# Designing a nanobody against a YdhG-like protein

The target is a YdhG-like domain-containing protein from Pseudomonadota.

Target sequence: MQDEIIERLKILVLSVEPNAGFVEKYGGVIVESIAGQPKSQFCGVFAYTSHVSLEFTHGAQLDDPDEILEGRGKRRRHIKLVGLSDIVEKRCEDFLSQAYRLTGFKTVSSDQLLKPG

Starting nanobody: QVQLVESGGGSVQAGGSLRLSCAASGNTSSASTYGWFRQAPGKEREGVAALFVIIRLEYYADSVKGRFTVSLDNAKNTVYLQMNSLKPEDTALYYCAARTEFRLYKVLNYKEYEYWGQGTQVTVSA

In silico complex, binder last:
């Protein structure tokens, strides 16, 4: 189940940005809007024991009127996915599109690079 | 331009199965999503199942989860709806639909679809 969710999310990322770079780290993938540039990362997909987490580097800036995004940090937010239908129900395409559009206005410093947990 | 032709409808007793086919032609490479919809007399057209072609993701209405399966045969450009454990409330005119814009929002809303077949009748008797 989790491997299927990760694979579908990677395909969805490519539908938003065909030139996205994937870096395998921490048992998942980090997504760079400019392949090979760590400061261009904007999301990551990580497997946990009971779910997959789709994490957004600047998730606090995403438009989220239905409060779907989770997280308490200053910048990061995430979506927990336990099944394939969550990709639709939790609006992953919309949040990925918003997060990708933000990459034209922000880069991350090295201390902001994504890590699980 | 995508043309859609449904077939495979008919009459069946409750508990039975049917497989609907939707033959797609024309500019089928432009279709991002196929949907199956149904309309019973006096009711609004409702979404039953959707197939996101690029991400190979199936999505179902709660009323049919576990009983219906949508699939695509790329070689034949044909979308299928396998309907198992049919109930009298599944009786309806079933439509195949397609759209070109890729988005996951409102995928079971008939107003989001551009191309439509003419429908095939499914009748489930008690």
């Amino acid at each position: 189940m989790q491997d299927e969710i990760i694979e579908r999310l990677k395909i969805l990322v490519l539908s938003v940005e065909p030139n996205a770079g994937f870096v395998e780290k921490y048992g998942g993938v980090i997504v760079e809007s400019i392949a090979g540039q760590p400061k261009s990362q904007f999301c990551g997909v990580f497997a946990y024991t009971s779910h997959v987490s789709l994490e957004f580097t600047h998730g606090a800036q995403l438009d989220d009127p239905d409060e779907i995004l989770e997280g308490r940090g200053k910048r990061r937010r995430h979506i927990k996915l336990v099944g394939l239908s969550d990709i639709v129900e939790k609006r992953c395409e919309d949040f990925l599109s918003q997060a990708y559009r933000l990459t034209g206005f922000k880069t991350v410093s090295s201390d902001q690079l994504l890590k699980p947990g | 331009q995508v043309q859609l032709v449904e077939s495979g409808g008919g009459s069946v007793q409750a508990g039975g199965s049917l497989r609907l086919s939707c033959a797609a032609s024309g500019n089928t490479s432009s279709a991002s999503t196929y949907g199956w919809f149904r309309q019973a007399p006096g009711k609004e057209r409702e979404g039953v199942a959707a197939l996101f072609v690029i991400i190979r993701l199936e999505y179902y209405a709660d009323s049919v989860k576990g009983r219906f399966t949508v699939s695509l045969d790329n070689a034949k450009n044909t979308v299928y709806l396998q309907m198992n454990s049919l109930k009298p409330e599944d009786t309806a005119l079933y439509y195949c639909a397609a759209r070109t814009e890729f988005r996951l929002y409102k995928v079971l809303n008939y107003k989001e679809y551009e191309y439509w077949g003419q429908g095939t009748q499914v009748t489930v008797s008690a």

Every structure and binding outcome here is computed, and none is measured experimentally. Residues are numbered sequentially along each chain, not by an antibody scheme.

The site is helical. It includes the target's hydrophobic Ile11, Leu12, Leu84, Ile87 and Val88, along with Arg8, Ser15, Ser85, Glu89 and Glu93. The nanobody meets it with CDR2 (Phe52, Ile55, Arg56, Leu57 and Tyr59) and CDR3 (Phe102 and Leu104). Each mutant is built on the best design so far and compared with it.

## 1. Ile54Val, Ile55Leu, Tyr59Met and Arg103Asp

This mutant is predicted to bind far worse and is dropped. It has no reliable pose, so only the old contacts can guide us. The binder's Ile54 and Arg103 only graze the target, whereas Tyr59 lies against target Ser85, Val88 and Glu89, hydrogen bonding to the last. Methionine lacks both ring and hydroxyl, a plausible cost, but four simultaneous swaps leave the cause open.

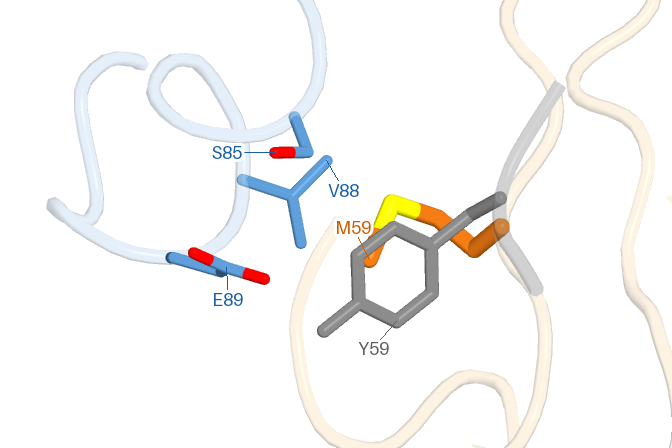
Tyr59Met beside Ser85, Val88 and Glu89, with the old side chain gray, the new one orange and target residues blue. The close-ups each come from a single predicted structure, whose polar contacts are dashed; a bond that most other predictions lack is treated as absent in the text.

## 2. Ile55Val, Arg56Glu, Tyr59Val and Leu104Trp

Computed binding drops steeply, and the starting design stays. No dependable complex emerges. The valines shrink two packing side chains, while tryptophan adds bulk where the binder's Leu104 meets target Leu12, Ile87 and Glu93. Either kind of change could spoil the fit.

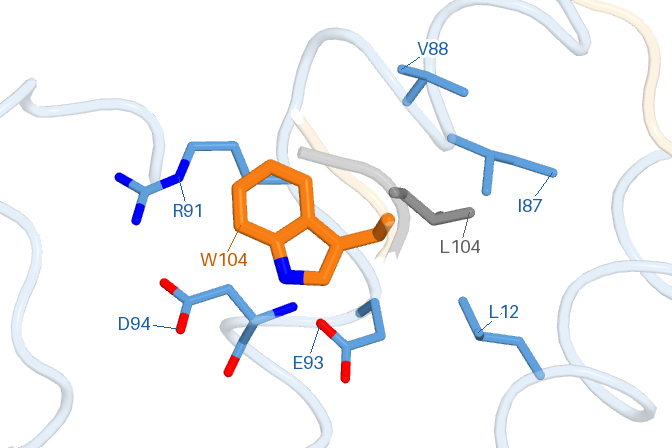
Leu104Trp laid onto the earlier pose, near Leu12, Ile87 and Glu93.

## 3. Ile55Glu

Predicted affinity is much lower, so the swap is discarded. The binder's Ile55 rests on target Ile11 and Leu12 and makes a backbone hydrogen bond with Arg8. Glutamate yields no credible pose, probably because burying a charge against hydrocarbon costs it its surrounding water.

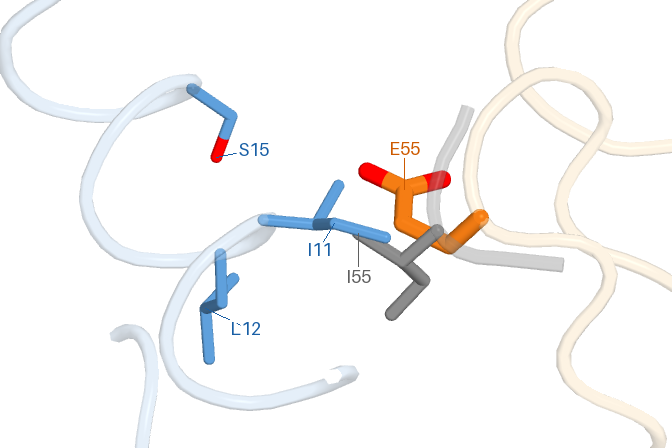
Ile55Glu overlaid on the earlier pose, beside Ile11, Leu12 and Ser15.

## 4. Phe52Ile

This mutant outperforms the start in silico and becomes the best design so far. The binder's phenylalanine packs against target Val88, which the smaller isoleucine only brushes. A lighter contact does not explain the gain, though it suggests that this ring is dispensable.

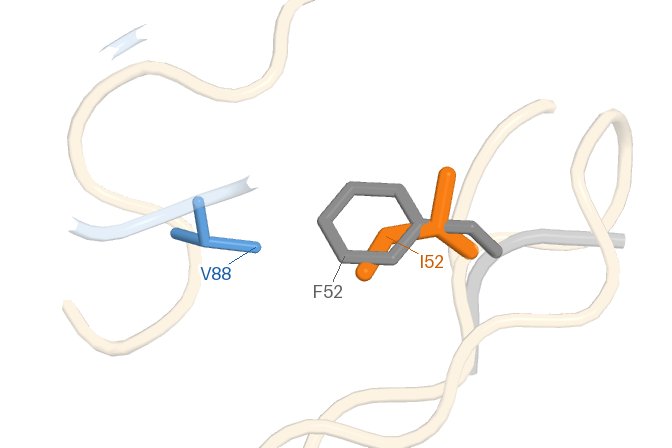
Phe52Ile next to Val88.

## 5. Arg56Leu

Computed binding goes down, and arginine stays. In the best design so far, the binder's Arg56 forms a salt bridge with target Glu7 while sitting near the like-charged Arg8. Leucine keeps the backbone hydrogen bond to Arg8 and removes the repulsion, but loses the bridge. A nonpolar side chain may be a poor match for these charged neighbors.

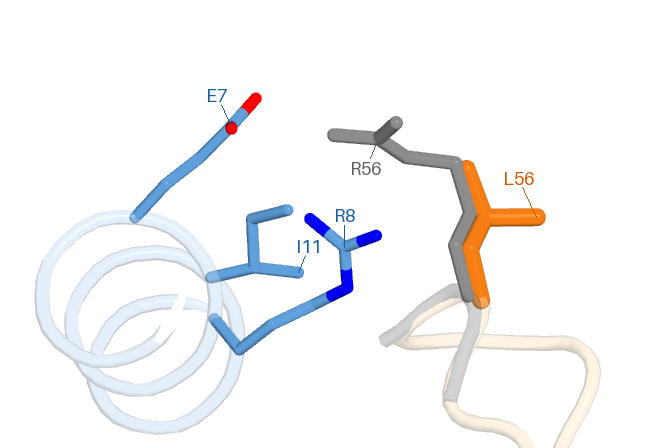
Arg56Leu with Glu7, Arg8 and Ile11.

## 6. Ile54Ala, Leu57Asn, Tyr59Leu and Leu104Asp

The mutant underperforms badly in silico and is set aside, with no trustworthy pose. The binder's Leu57 covers target Leu84 and Ile87, and Leu104 covers Leu12, Ile87 and Glu93. Making both polar probably weakens the hydrophobic contact, and Asp104 could repel Glu93. The other two swaps may also contribute.

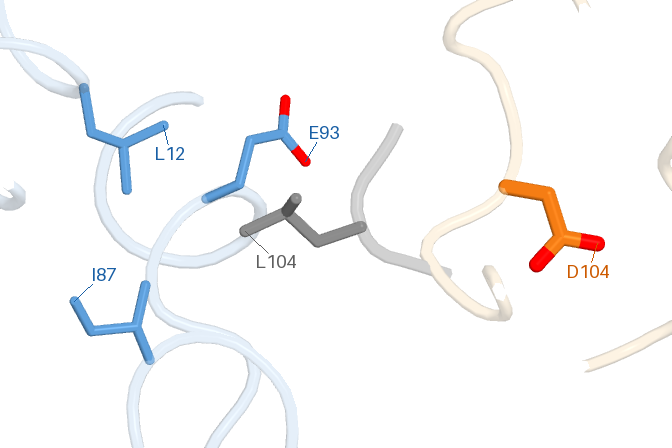
Leu104Asp placed on the earlier pose, with Leu12, Ile87 and Glu93.

## 7. Ile55Phe

Phenylalanine is predicted to bind far worse and is not kept. The complex can no longer be placed with confidence. Since the side chain remains hydrophobic, shape is the likely problem: a broad, rigid ring may not fit where isoleucine meets target Ile11 and Leu12.

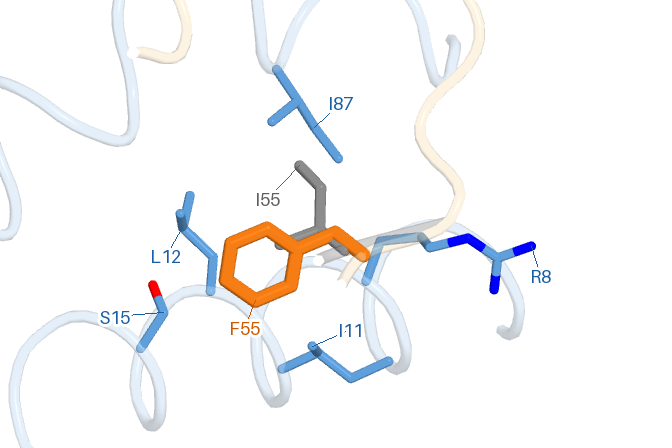
Ile55Phe superposed on the earlier pose, among Arg8, Ile11, Leu12, Ser15 and Ile87.

## 8. Ile55Leu and Arg103Gly

Predicted affinity is higher, and both swaps carry forward. The binder's Leu55 preserves isoleucine's contacts with target Arg8, Ile11 and Leu12. In CDR3, Arg103 has no lasting contact, and Gly103 just grazes target Glu93.

Nearby, the binder's Ile54 now packs against Ile11, Arg56 leans on Arg8, and Leu104 gains a backbone hydrogen bond with Glu93, although Tyr59 loses its bond to Glu89. Glycine's flexibility may let the loop settle, but neither swap is tested alone. Ile55Leu also appears in mutant 1, so its company evidently matters.

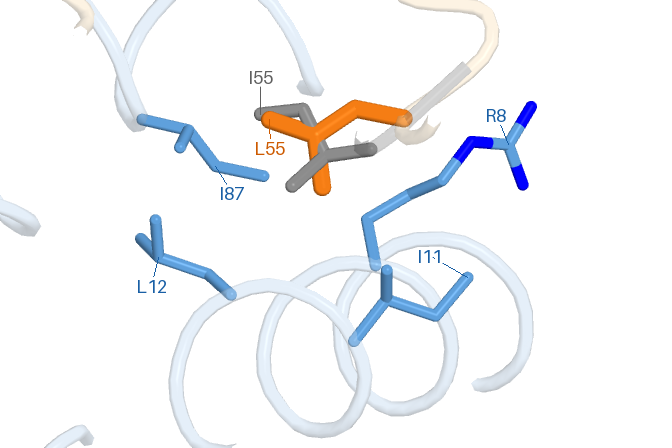
Ile55Leu near Arg8, Ile11, Leu12 and Ile87.

## 9. Tyr59Trp

Computed binding falls sharply, and tyrosine is retained. Even without its hydrogen bond, the binder's Tyr59 lies across target Ser85, Val88 and Glu89. Tryptophan gives no reliable pose, suggesting that its larger double ring cannot fit this surface in the same way.

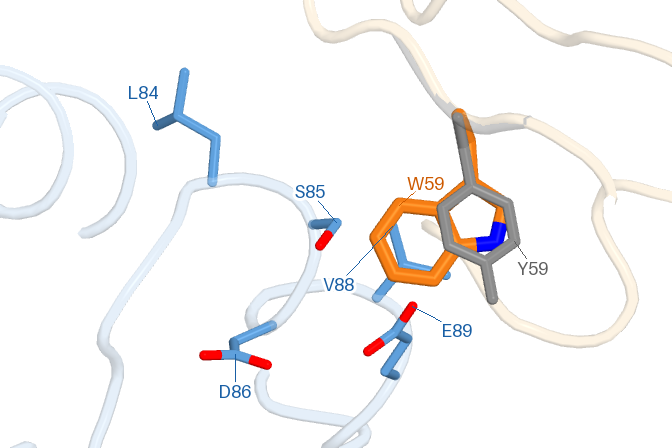
Tyr59Trp laid onto the earlier pose, near Ser85, Val88 and Glu89.

## 10. Tyr59Trp and Phe102Trp

This pair is also predicted to bind much worse and is dropped. The binder's Phe102 sits against target Leu12 and Ser15, and enlarging it does not restore a dependable pose. Tyr59Trp is damaging alone, so we learn little about position 102.

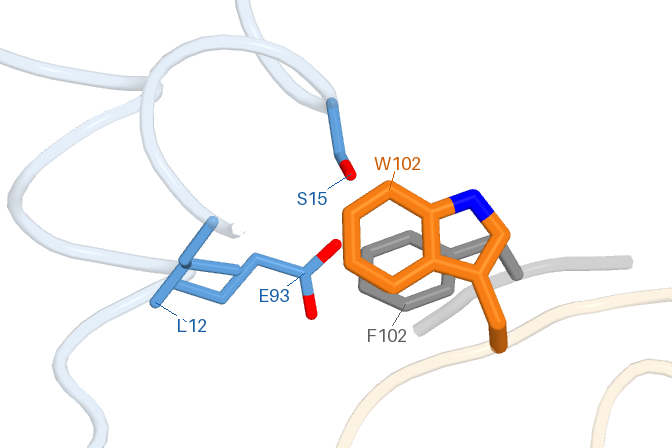
Phe102Trp overlaid on the earlier pose, with Leu12, Ser15 and Glu93.

## 11. Glu112Arg

The mutant is predicted to bind better and becomes the best design so far. Neither side chain at this CDR3 position touches the target consistently, and the binder's Leu104 loses its packing against target Ile87. The contacts do not account for the gain. Reversing the charge might act indirectly, through loop shape or longer-range electrostatics.

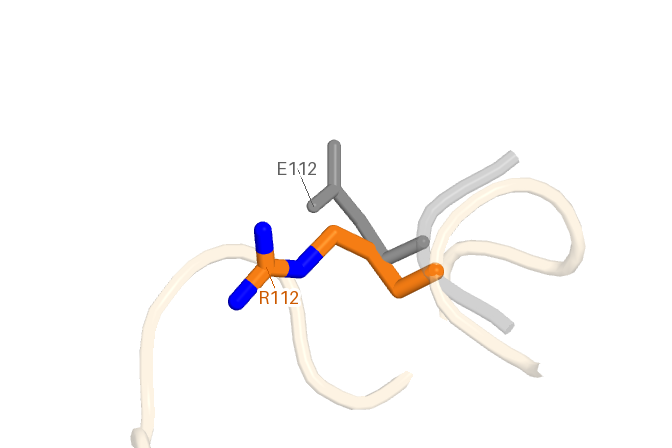
Glu112Arg, with no target residue close enough to be drawn.

## 12. Ile54Leu, Arg56Asp, Glu58Gly and Arg99Lys

Computed binding goes up, and all four swaps are kept. The binder's Leu54 packs against target Ile11 as isoleucine does. Asp56 gives up arginine's salt bridge with Glu7 and its packing against Arg8, but makes a backbone hydrogen bond with Arg8 and ends the repulsion there. That relief may help, although no swap can be credited individually, and the Glu7 bridge is evidently not essential.

Binder positions 58 and 99 stay clear of the target. Meanwhile, Leu57 loses contact with target Ile87, and Phe102 with Ser15.

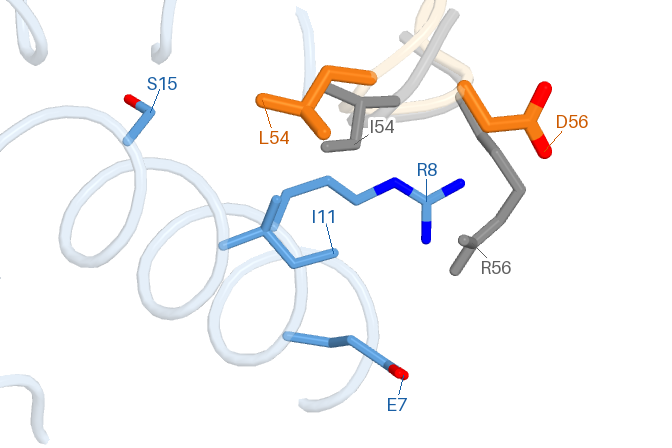
Arg56Asp and Ile54Leu with Glu7, Arg8, Ile11 and Ser15.

## 13. Leu57Tyr

Predicted affinity is far lower, so leucine stays. The binder's Leu57 packs against target Leu84. Tyrosine keeps that contact, reaches Ser85 and hydrogen bonds to its backbone. Elsewhere, binder Leu55 gains packing against Arg8, and Tyr59 regains its bond to Glu89. These additions do not explain the loss, and they show that more contacts need not mean a better prediction.

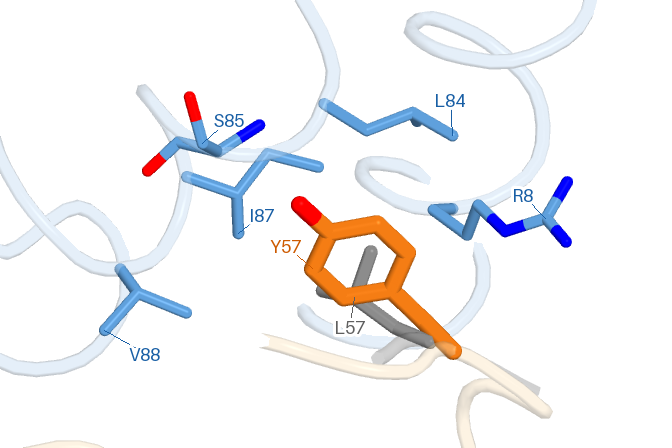
Leu57Tyr near Leu84, Ser85, Ile87 and Val88.

## 14. Asp56Gly, Leu57Tyr, Phe102Tyr and Leu104Asn

This mutant underperforms heavily in silico and is discarded, with no credible complex. Leu57Tyr is already costly alone. The CDR3 swaps also bring polar groups to positions that cover target Leu12, and glycine may loosen CDR2 beside Arg8, but their separate effects are unknown.

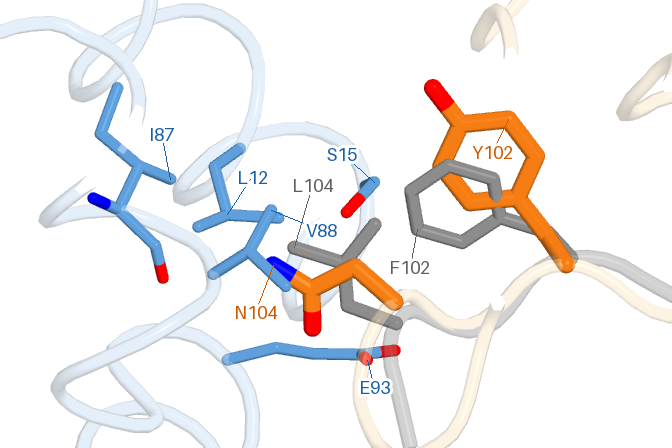
Leu104Asn and Phe102Tyr placed on the earlier pose, near Leu12, Ser15 and Glu93.

## 15. Leu55Gln, Leu57Val, Tyr59Arg and Gly103Leu

Computed binding plunges, and none of these swaps is kept. The pose is too uncertain to read. Glutamine would put a polar amide against target Ile11 and Leu12, valine shortens the reach toward Leu84, arginine removes the ring over Val88, and leucine restricts CDR3. Any of these could contribute.

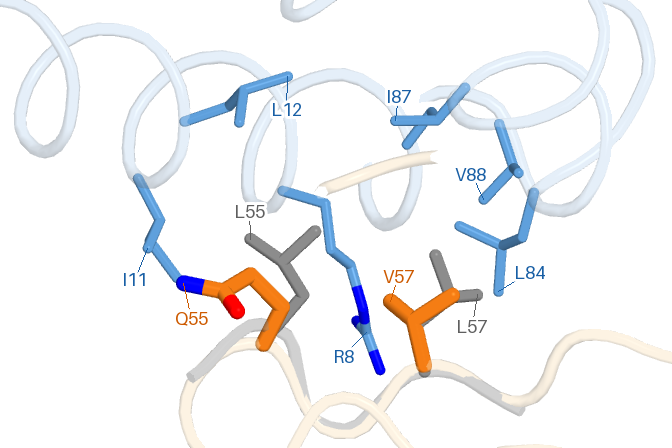
Leu55Gln and Leu57Val superposed on the earlier pose, near Arg8, Ile11, Leu12 and Leu84.

## 16. Leu55Phe

The swap is predicted to bind far worse and is rejected. The binder's Phe55 keeps leucine's contacts and adds packing against target Arg8, while Phe102 regains Ser15. However, binder Asp56 loses its backbone hydrogen bond with Arg8, Tyr59 leaves Ser85, and Asp62 no longer sits near the like-charged Glu89. The ring may fit only by displacing its neighbors, consistent with mutant 7.

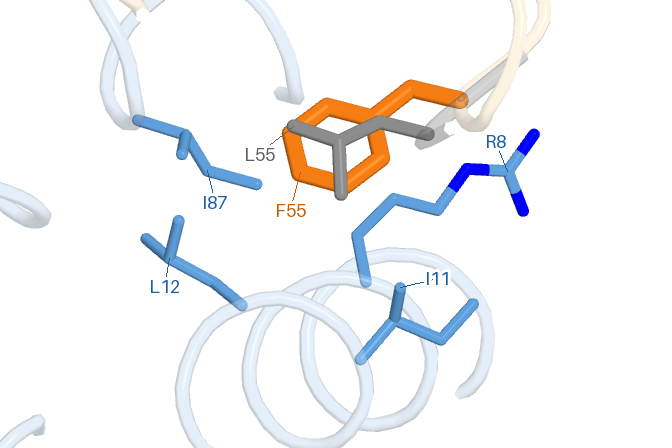
Leu55Phe among Arg8, Ile11, Leu12 and Ile87.

## 17. Asp56Tyr and Tyr105Arg

Predicted affinity is lower, and the pair is dropped. The binder's Tyr56 only skims target Arg8, losing aspartate's backbone hydrogen bond. In CDR3, Tyr105 lightly touches target Glu93, whereas Arg105 brings positive charge near target Arg91. Either change could be responsible.

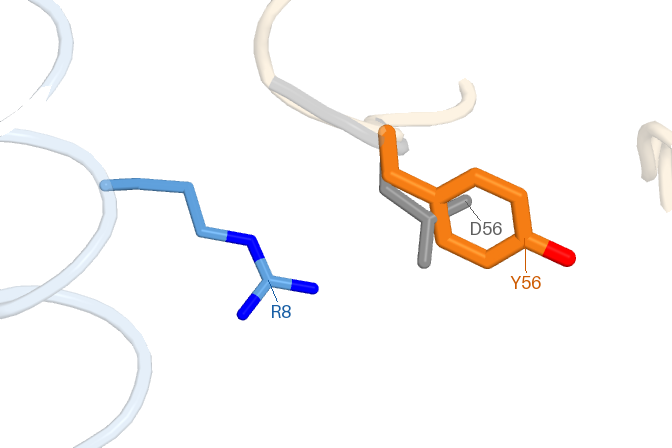
Asp56Tyr beside Arg8.

## What the predictions favor

The best design overall is mutant 12, which has a confidently modelled interface and is predicted to bind far better than the start. It carries Phe52Ile, Ile54Leu, Ile55Leu, Arg56Asp, Glu58Gly, Arg99Lys, Arg103Gly and Glu112Arg.

Final sequence: QVQLVESGGGSVQAGGSLRLSCAASGNTSSASTYGWFRQAPGKEREGVAALIVLLDLGYYADSVKGRFTVSLDNAKNTVYLQMNSLKPEDTALYYCAAKTEFGLYKVLNYKRYEYWGQGTQVTVSA

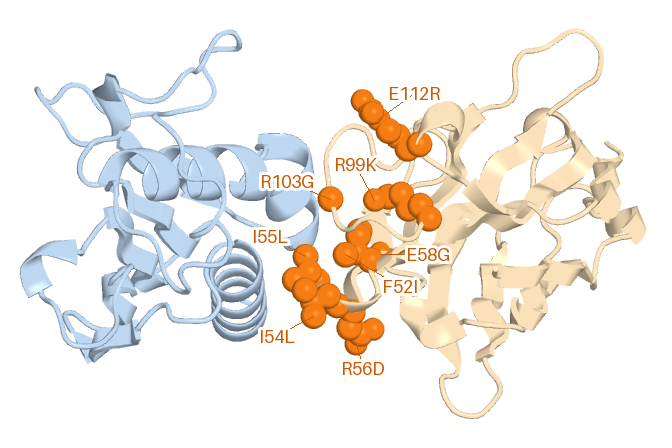
The final complex, with the target pale blue, the binder pale orange and side chains that differ from the start as orange spheres.

The predictions favor medium-sized aliphatic side chains in CDR2: Leu54 against target Ile11, Leu55 against Ile11 and Leu12, and Leu57 against Leu84. Binder position 56 borders target Arg8 and does best with a charged side chain, aspartate in the best design. Tyr59 covers target Ser85, Val88 and Glu89, and every mutant that replaces it fares much worse. The framework's Lys65 forms a salt bridge with Glu89, although binder Asp62 remains near that same negative charge.

In CDR3, Phe102 and Leu104 cover target Leu12 and Glu93, with a backbone hydrogen bond between Leu104 and Glu93. Both are changed only in combinations, so the case for keeping them is less direct. Ile52 and Arg112 each improve predicted binding alone, without an evident contact to explain it.

The clearest things to avoid in the binder are glutamate or phenylalanine at 55, leucine at 56, tyrosine at 57 and tryptophan at 59. On this helical surface, the predictions favor a close hydrophobic fit over extra bulk.